Mutating a minibinder against GDP-mannose pyrophosphatase

The target is GDP-mannose pyrophosphatase from Spirochaetales.

Target sequence: MSEHTRPHLVWKEHSRTPVFTTPVFTAVKSRRRGPHDQEADFYLLEVPDWVNVVPLVRDPQGRECFLMVWQYRHGIGDLCLEFPGGVIDRGEQPEEAAARELREETGYRAGTLVLLGRIRPNPAFLDNWTYTFLATDLTLEGAQRLDEHEHIDPVLIPVEEVERSMGDPPLQHALMVVALHWYRRWKEERRG

Starting minibinder: SELAEEWERYLQAPFALNSELGRGGLDAEGLEELIEEIEDVIERVEEVIAELEANAGDEEHRRYIPFNEQLRTDLEILLAAAEEALAQ

Here is the predicted structure of the unmutated complex.
């Protein structure tokens, strides 16, 4: 799939204006001209890039487990089971954010971080990337360092259980499905 | 197996204790209670290690020793963090 130019589908942005700003996003109105000189407004969300981390450990029998986190998600009003992760801060590289979020949310440091891939969470109206890292050789450094309104419970879960249940509650976050896809792709490439 | 059950009994403890400590807001009494809980879990893990060492002639028992030793080390790190928090 190396050729994908489609000029008859492309719009050009001429201006954008903030409409509403919160700590987590800025909603903007984007004025665009279509391929037939039509003009329209499109509403987009400017958000920072995100990171998540797939922390892998082995038990004494060689079974692989993920270090995951329970977290309440206000958007759906329910608990979700997720890979650790968060916002990439200004001036921070994705790998630095991966290490920081893992340490803050679980207390662990990874001896090795590998970029598995990146994805557009929702290109219909978000402008960001999510980066996924594999973390191995985990060492506990100390207690979690959570913000006042964060409540996060780490847990080890067998990889096989996560693979069977991904997509079903509480494993219901779309970006966790993508993170597992990146992990499975990475694992398959090393087998073969 | 019995070894796997013993491992699974305590393997989640550092995560639960870490979460409790990491939230903050515990007063001195709460921190003292958490310290006692961590110490109790360390003692039980040490009993598991002692039993594994007593049966170290068996390869499967030997395999579980380093994992339980790491569990104890993680709990000791959390104990130190809780003691530091109490001292402040």
């Amino acid at each position: 799939m190396s050729e994908h130019t489609r000029p008859h589908l492309v719009w050009k942005e001429h201006s954008r204006t903030p409409v509403f700003t919160t700590p987590v996003f800025t909603a903007v109105k984007s004025r665009r001209r279509g391929p037939h000189d039509q003009e329209a407004d499109f509403y987009l969300l400017e958000v920072p890039d995100w990171v998540n981390v797939v922390p892998l450990v082995r038990d004494p029998q060689g079974r692989e487990c993920f270090l995951m986190v329970w977290q309440y998600r206000h958007g759906i009003g329910d608990l979700c089971l997720e890979f650790p992760g968060g916002v990439i801060d200004r001036g921070e590289q994705p790998e630095e954010a991966a290490a920081r979020e893992l340490r803050e949310e679980t207390g662990y440091r990874a001896g090795t971080l590998v970029l598995l891939g990146r994805i557009r969470p929702n290109p219909a109206f978000l402008d960001n990337w999510t980066y996924t890292f594999l973390a191995t050789d985990l060492t506990l450094e100390g207690a979690q360092r959570l913000d006042e309104h964060e409540h996060i419970d780490p847990v080890l879960i067998p990889v096989e259980e996560v693979e069977r249940s991904m997509g079903d509650p509480p494993l219901q976050h779309a970006l966790m499905v993508v993170a597992l896809h990146w992990y499975r792709r990475w694992k398959e490439e090393r087998r073969g | 197996s019995e070894l796997a059950e013993e491992w699974e009994r305590y393997l989640q403890a550092p995560f639960a204790l870490n979460s409790e400590l990491g939230r903050g807001g515990l007063d001195a009494e709460g921190l003292e209670e958490l310290i006692e809980e961590i110490e109790d879990v360390i003692e039980r893990v040490e009993e598991v290690i002692a039993e594994l060492e007593a049966n170290a002639g068996d390869e499967e028992h030997r395999r579980y020793i380093p994992f339980n030793e790491q569990l104890r080390t993680d709990l000791e790190i959390l104990l130190a963090a809780a003691e530091e928090a109490l001292a402040q």

All structures and binding effects described here are computed, and none has been measured.

The first mutant combines E8K and Q12M, and it is expected to reduce affinity sharply. In the starting design, our initial reference, the binder's Glu8 forms a salt bridge with target Arg63, and Gln12, also on helix 1, hydrogen bonds to the backbone of target Leu156. Lysine would face Arg63 with a like charge, and methionine cannot replace the hydrogen bond. Either could explain why the mutant finds no reliable binding position. Neither is kept.

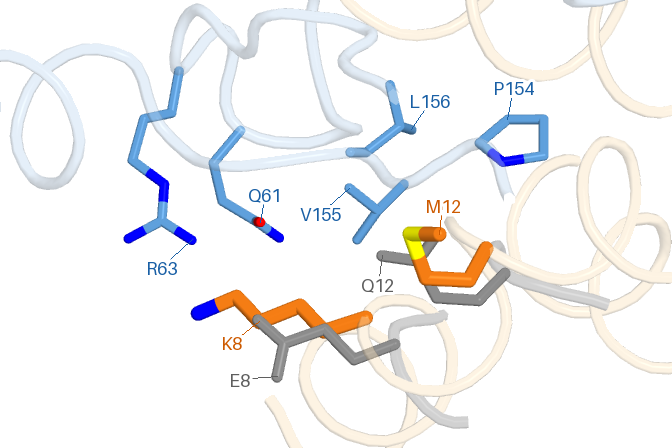
Q12M and E8K near target Arg63 and Leu156, with old side chains in gray, new ones in orange and target residues in blue. The close-ups each come from a single predicted structure, whose polar contacts are dashed; the discussion ignores those that don't recur across predictions.

With E60S, on helix 3, computed binding goes down. The binder's Glu60 only grazes target Gln61, and serine makes no lasting contact. The binder's Arg63 also comes away from target Pro60, so the cost may be indirect. Glu60 stays.

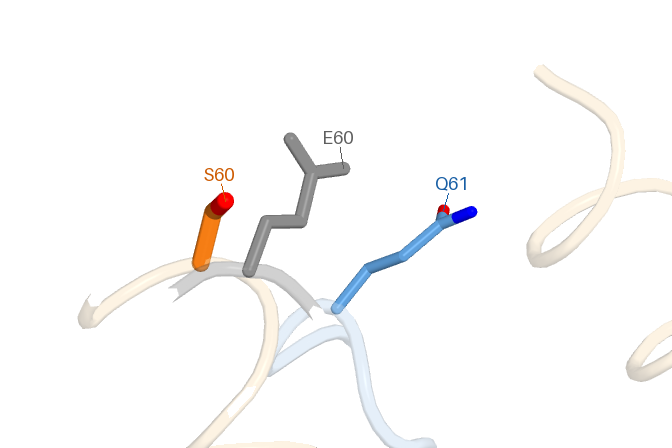
E60S beside target Gln61.

The mutant carrying E43A and F67H is predicted to bind more tightly and becomes the reference. Binder position 43, on helix 2, lies off the interface. On helix 3, Phe67 rests against target Asp59 and Pro60, whereas histidine meets Arg58, Pro60 and Gly62. A more polar ring may suit this exposed loop, but other contacts shift too, including a new salt bridge from binder Arg23 to target Asp153, so the cause is uncertain.

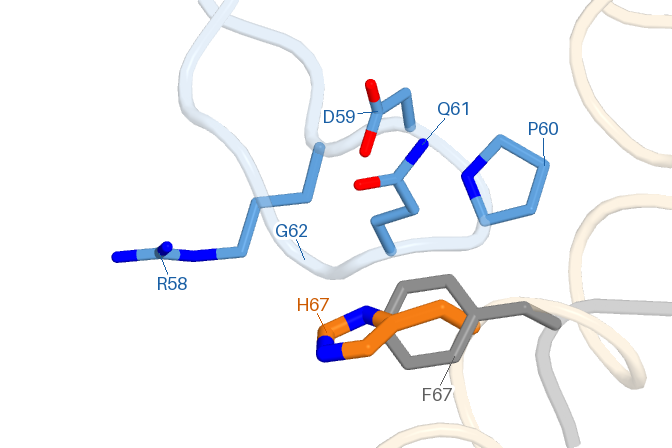
F67H with target Arg58, Asp59, Pro60 and Gly62.

Adding E20K, E53R and Y64Q is expected to enhance affinity, and all three carry forward. Binder positions 20 and 53 make no sustained target contact, and Gln64 lies against target Gln61 as tyrosine did. Binder Leu78 gains contact with target Leu140, while binder Ser19 loses a hydrogen bond. These changes offer no clear explanation, though reducing the binder's negative charge might help.

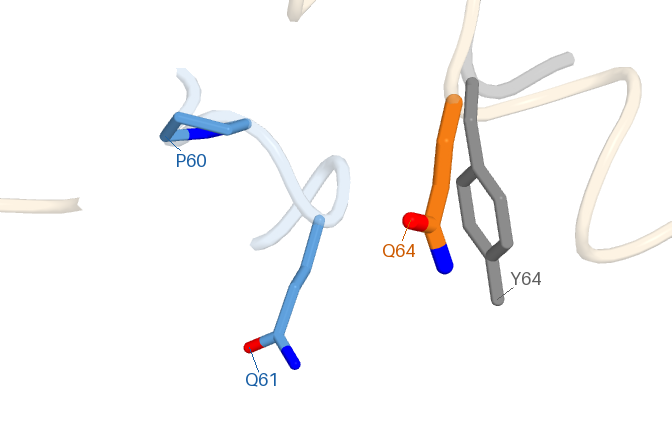
Y64Q beside target Pro60 and Gln61.

Next come F15I, N18D and E60K, and computed binding drops steeply, leaving no dependable model of the complex. On binder helix 1, Phe15 fills a hydrophobic patch formed by target Leu67, Tyr108, Pro154 and Leu156, while Asn18 hydrogen bonds to the target backbone at Thr106, Gly142 and Gln144. Isoleucine has less reach than phenylalanine, and aspartate lacks asparagine's donor group. Both seem likelier causes than the change at peripheral position 60. The reference stands.

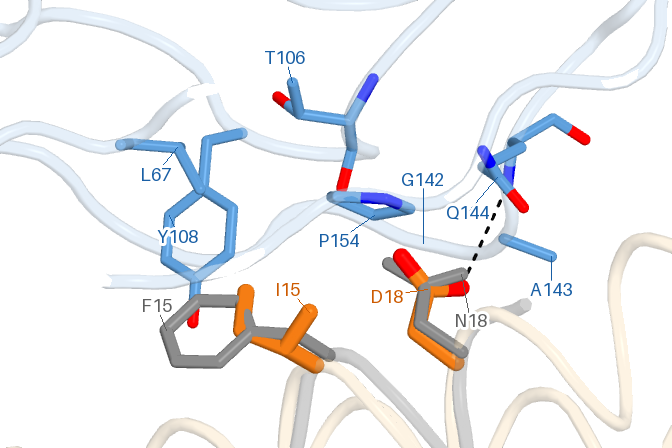
F15I and N18D among target Leu67, Thr106, Tyr108, Gln144 and Pro154.

The combination of F15L, D74E and I77M is predicted to bind far more weakly and is discarded. Binder Leu15 still reaches the hydrophobic patch, Glu74 preserves the hydrogen bond from Asp74 to target Tyr108, and Met77 covers target Leu140 as isoleucine did. Some neighboring contacts come and go, but none accounts for so large a loss. Touching the same residues need not mean fitting them equally well.

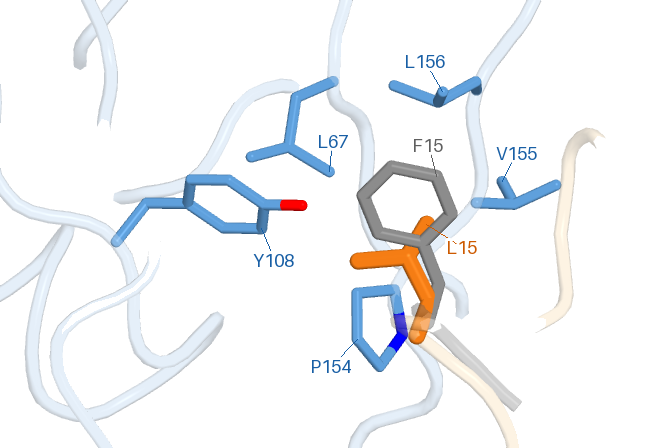
F15L against target Leu67, Tyr108, Pro154, Val155 and Leu156.

Together, L11N, D74L and L78F are expected to reduce affinity greatly, and the binder can no longer be placed with confidence. Asparagine puts a polar group where binder Leu11 meets target Pro60. On helix 3, leucine removes the hydrogen bond to target Tyr108, and phenylalanine adds bulk beside target Leu140. Any of these could contribute, and all are dropped.

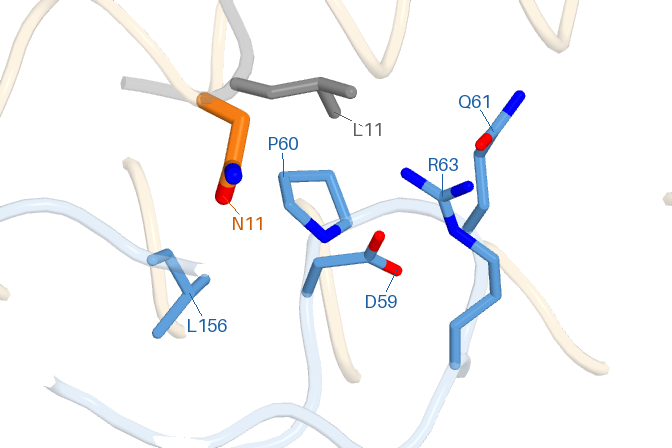
L11N near target Pro60 and Leu156, with the mutant laid onto the earlier design's pose.

Computed binding also falls a long way with L11M and N68D. Binder Met11 gives up leucine's contact with target Pro60 and only skims Arg63 and Leu156. On helix 3, Asn68 both touches Pro60 and hydrogen bonds to its backbone, but Asp68 does neither, plausibly because it cannot donate to a carbonyl. The reference is unchanged.

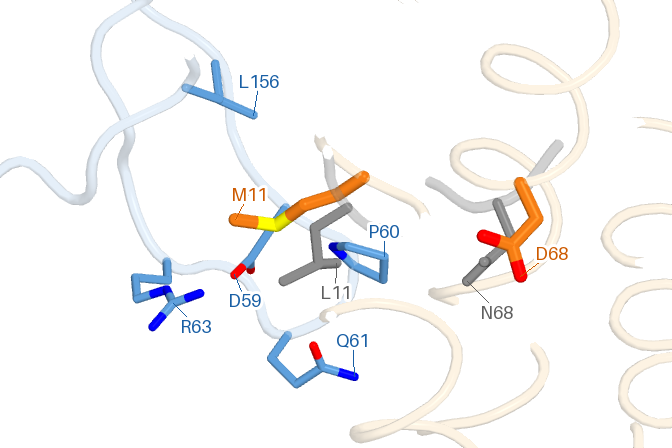
L11M and N68D around target Asp59, Pro60, Arg63 and Leu156.

P14F alone is expected to enhance affinity and gives a new reference. The binder's Pro14 hardly reaches target Tyr108, whereas phenylalanine settles against target Leu140, and binder Trp7 shifts onto target Asp59 and Pro60. The gain probably comes from covering more hydrophobic surface, and removing a proline may also steady helix 1.

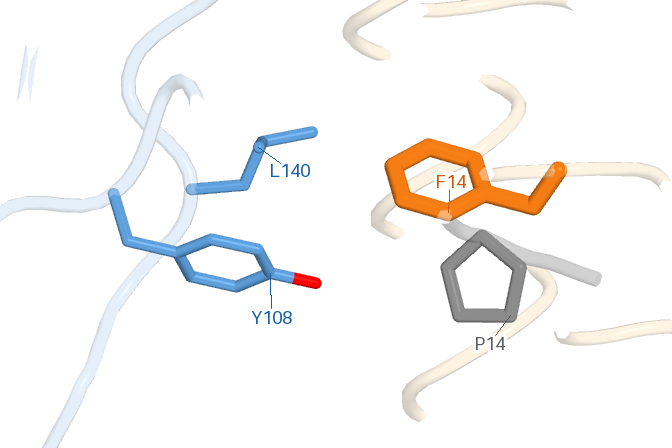
P14F beside target Tyr108 and Leu140.

With N18S and L78Y, the binder is predicted to bind more weakly. Its shorter Ser18 keeps the hydrogen bond to the backbone of target Gln144 but loses the one to Thr106. Binder Tyr78 spreads beyond leucine's contact with target Ala143 to Leu140 and Gly142. The wider contact may not repay the lost bond, although the two effects cannot be separated. Neither mutation is retained.

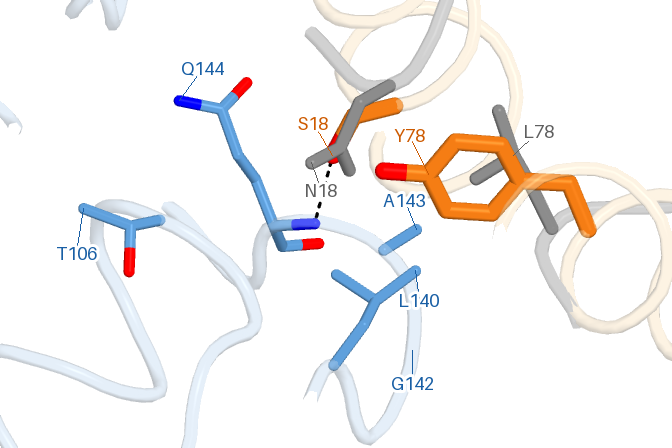
N18S and L78Y near target Thr106, Leu140, Ala143 and Gln144.

D40E leaves computed binding essentially unchanged. This helix 2 position stays clear of the target with either side chain, and the charge is the same. The reference keeps Asp40.

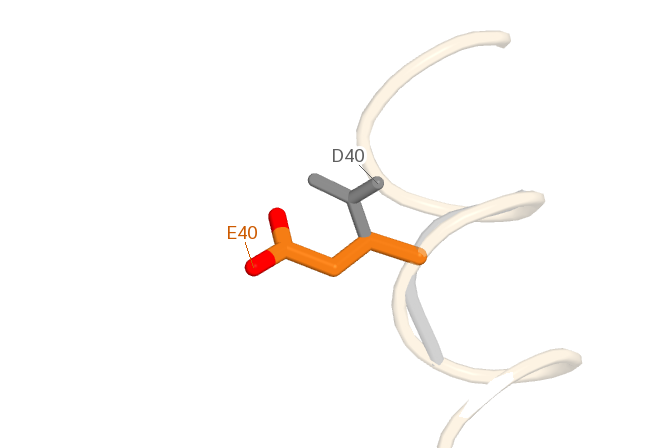
D40E, with no target residue close enough to be drawn.

R63K with I77Q is expected to reduce affinity markedly, and the pair is set aside. At binder position 63, both arginine and lysine just brush target Pro60. Binder Ile77, however, sits against target Leu140, a contact that polar glutamine nearly abandons. That is the more plausible source of the loss.

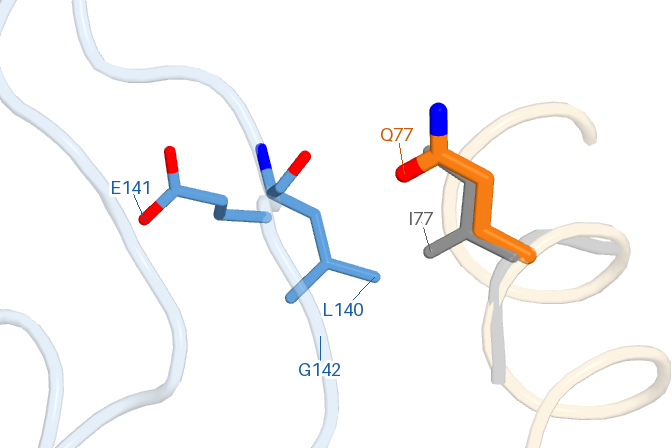
I77Q near target Leu140, Glu141 and Gly142.

The single mutation G22S sends computed binding far down. At the end of binder helix 1, Gly22 makes a backbone-to-backbone hydrogen bond with target Leu146. Serine loses it, instead bonding to the backbone of target Gln144 and touching both residues. Even a small side chain seems to disrupt the close approach of the two backbones, so glycine stays.

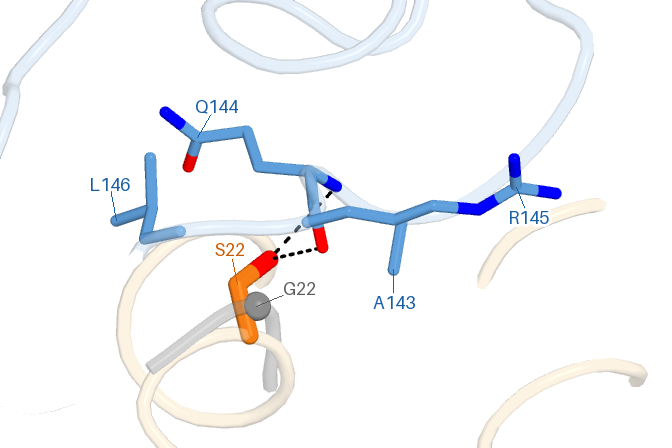
G22S beside target Gln144, Arg145 and Leu146.

The mutant with Q64F and A81D, both on helix 3, is predicted to bind more tightly and takes over as the reference. Binder Phe64 lies on target Pro60 as glutamine did, but offers a flat, nonpolar face to the proline ring. Binder Ala81 has no persistent contact, whereas aspartate hydrogen bonds to the backbone of target Ala143. Binder Ser19 also gains a bond to target Asp153. Either mutation could be responsible.

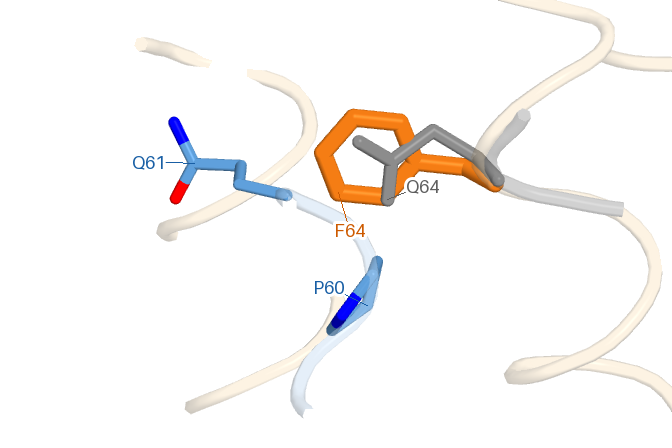
Q64F beside target Pro60 and Gln61.

Combining F15D, N18D and R23K is expected to reduce affinity severely, and no convincing bound arrangement emerges. Binder Asp15 would put a charge against target Leu67, Pro154 and Val155, and Asp18 again removes the donor facing the target backbone. Binder Arg23 makes only glancing contacts, so its replacement probably matters less. None carries forward.

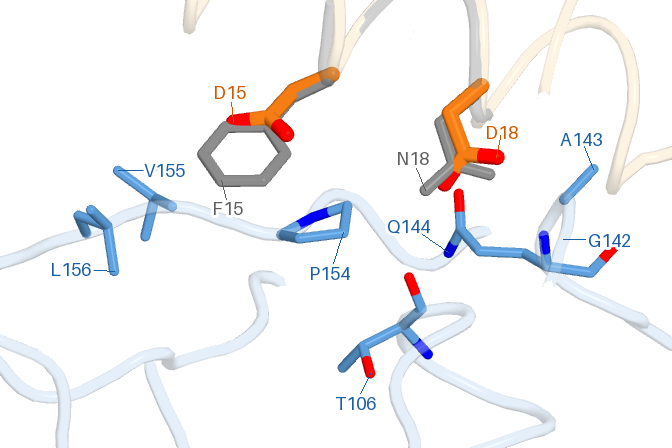
F15D and N18D near target Thr106, Gln144, Pro154 and Val155, with the mutant laid onto the earlier design's pose.

With N55R, F64Y and H67F, computed binding stays about level, and the reference holds. Binder position 55 is away from the target, and Tyr64 covers target Pro60 as phenylalanine does. Binder Phe67 keeps histidine's contacts with target Asp59 and Pro60 but loses its hydrogen bond to the Arg58 backbone. That bond appears dispensable in this combination, a reason not to credit the earlier gain to F67H alone.

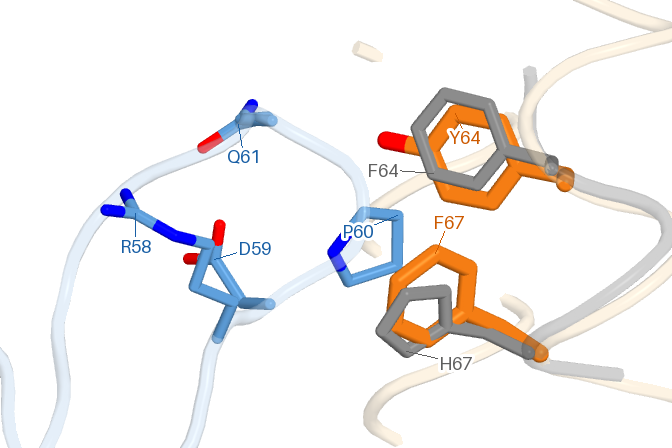
H67F and F64Y around target Arg58, Asp59, Pro60 and Gln61.

The best design is therefore the mutant that introduced Q64F and A81D. It differs from the start by P14F, E20K, E43A, E53R, Y64F, F67H and A81D, and is predicted to bind far more tightly, with a confidently modelled interface.

Final minibinder: SELAEEWERYLQAFFALNSKLGRGGLDAEGLEELIEEIEDVIARVEEVIAELRANAGDEEHRRFIPHNEQLRTDLEILLADAEEALAQ

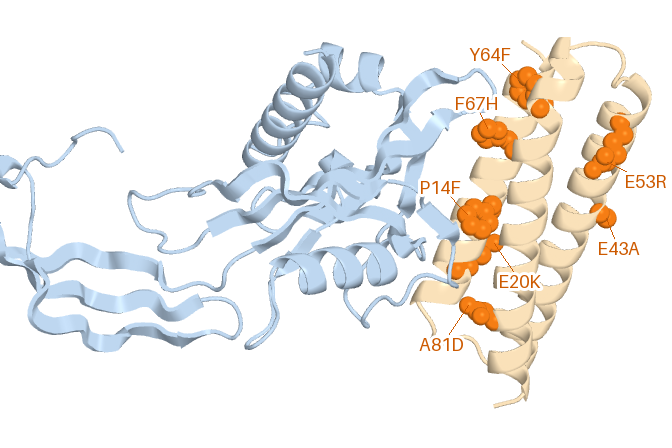
The final complex, with the target in pale blue, the binder in pale orange and side chains that differ from the start as orange spheres.

Against this target, the predictions favor hydrophobic side chains on its nonpolar patches: binder Phe15 on target Leu67, Pro154 and Val155, binder Leu11 on target Leu156, and binder Phe14 and Ile77 on target Leu140. Around target Pro60 they favor rings, with binder Trp7, phenylalanine or tyrosine at 64, and histidine or phenylalanine at 67.

The target's exposed backbone calls for well-placed hydrogen bond partners: binder Asn18 for Thr106 and Gln144, Ser19 for Gln144 and Ile152, Asp81 for Ala143, and the backbone of Gly22 for Leu146. The predictions argue against a side chain at binder position 22 and against shortening Glu60. They also disfavor replacing Leu11, Phe15, Asn18 or Ile77, especially with charged or more polar residues, although those positions change only in combination with others.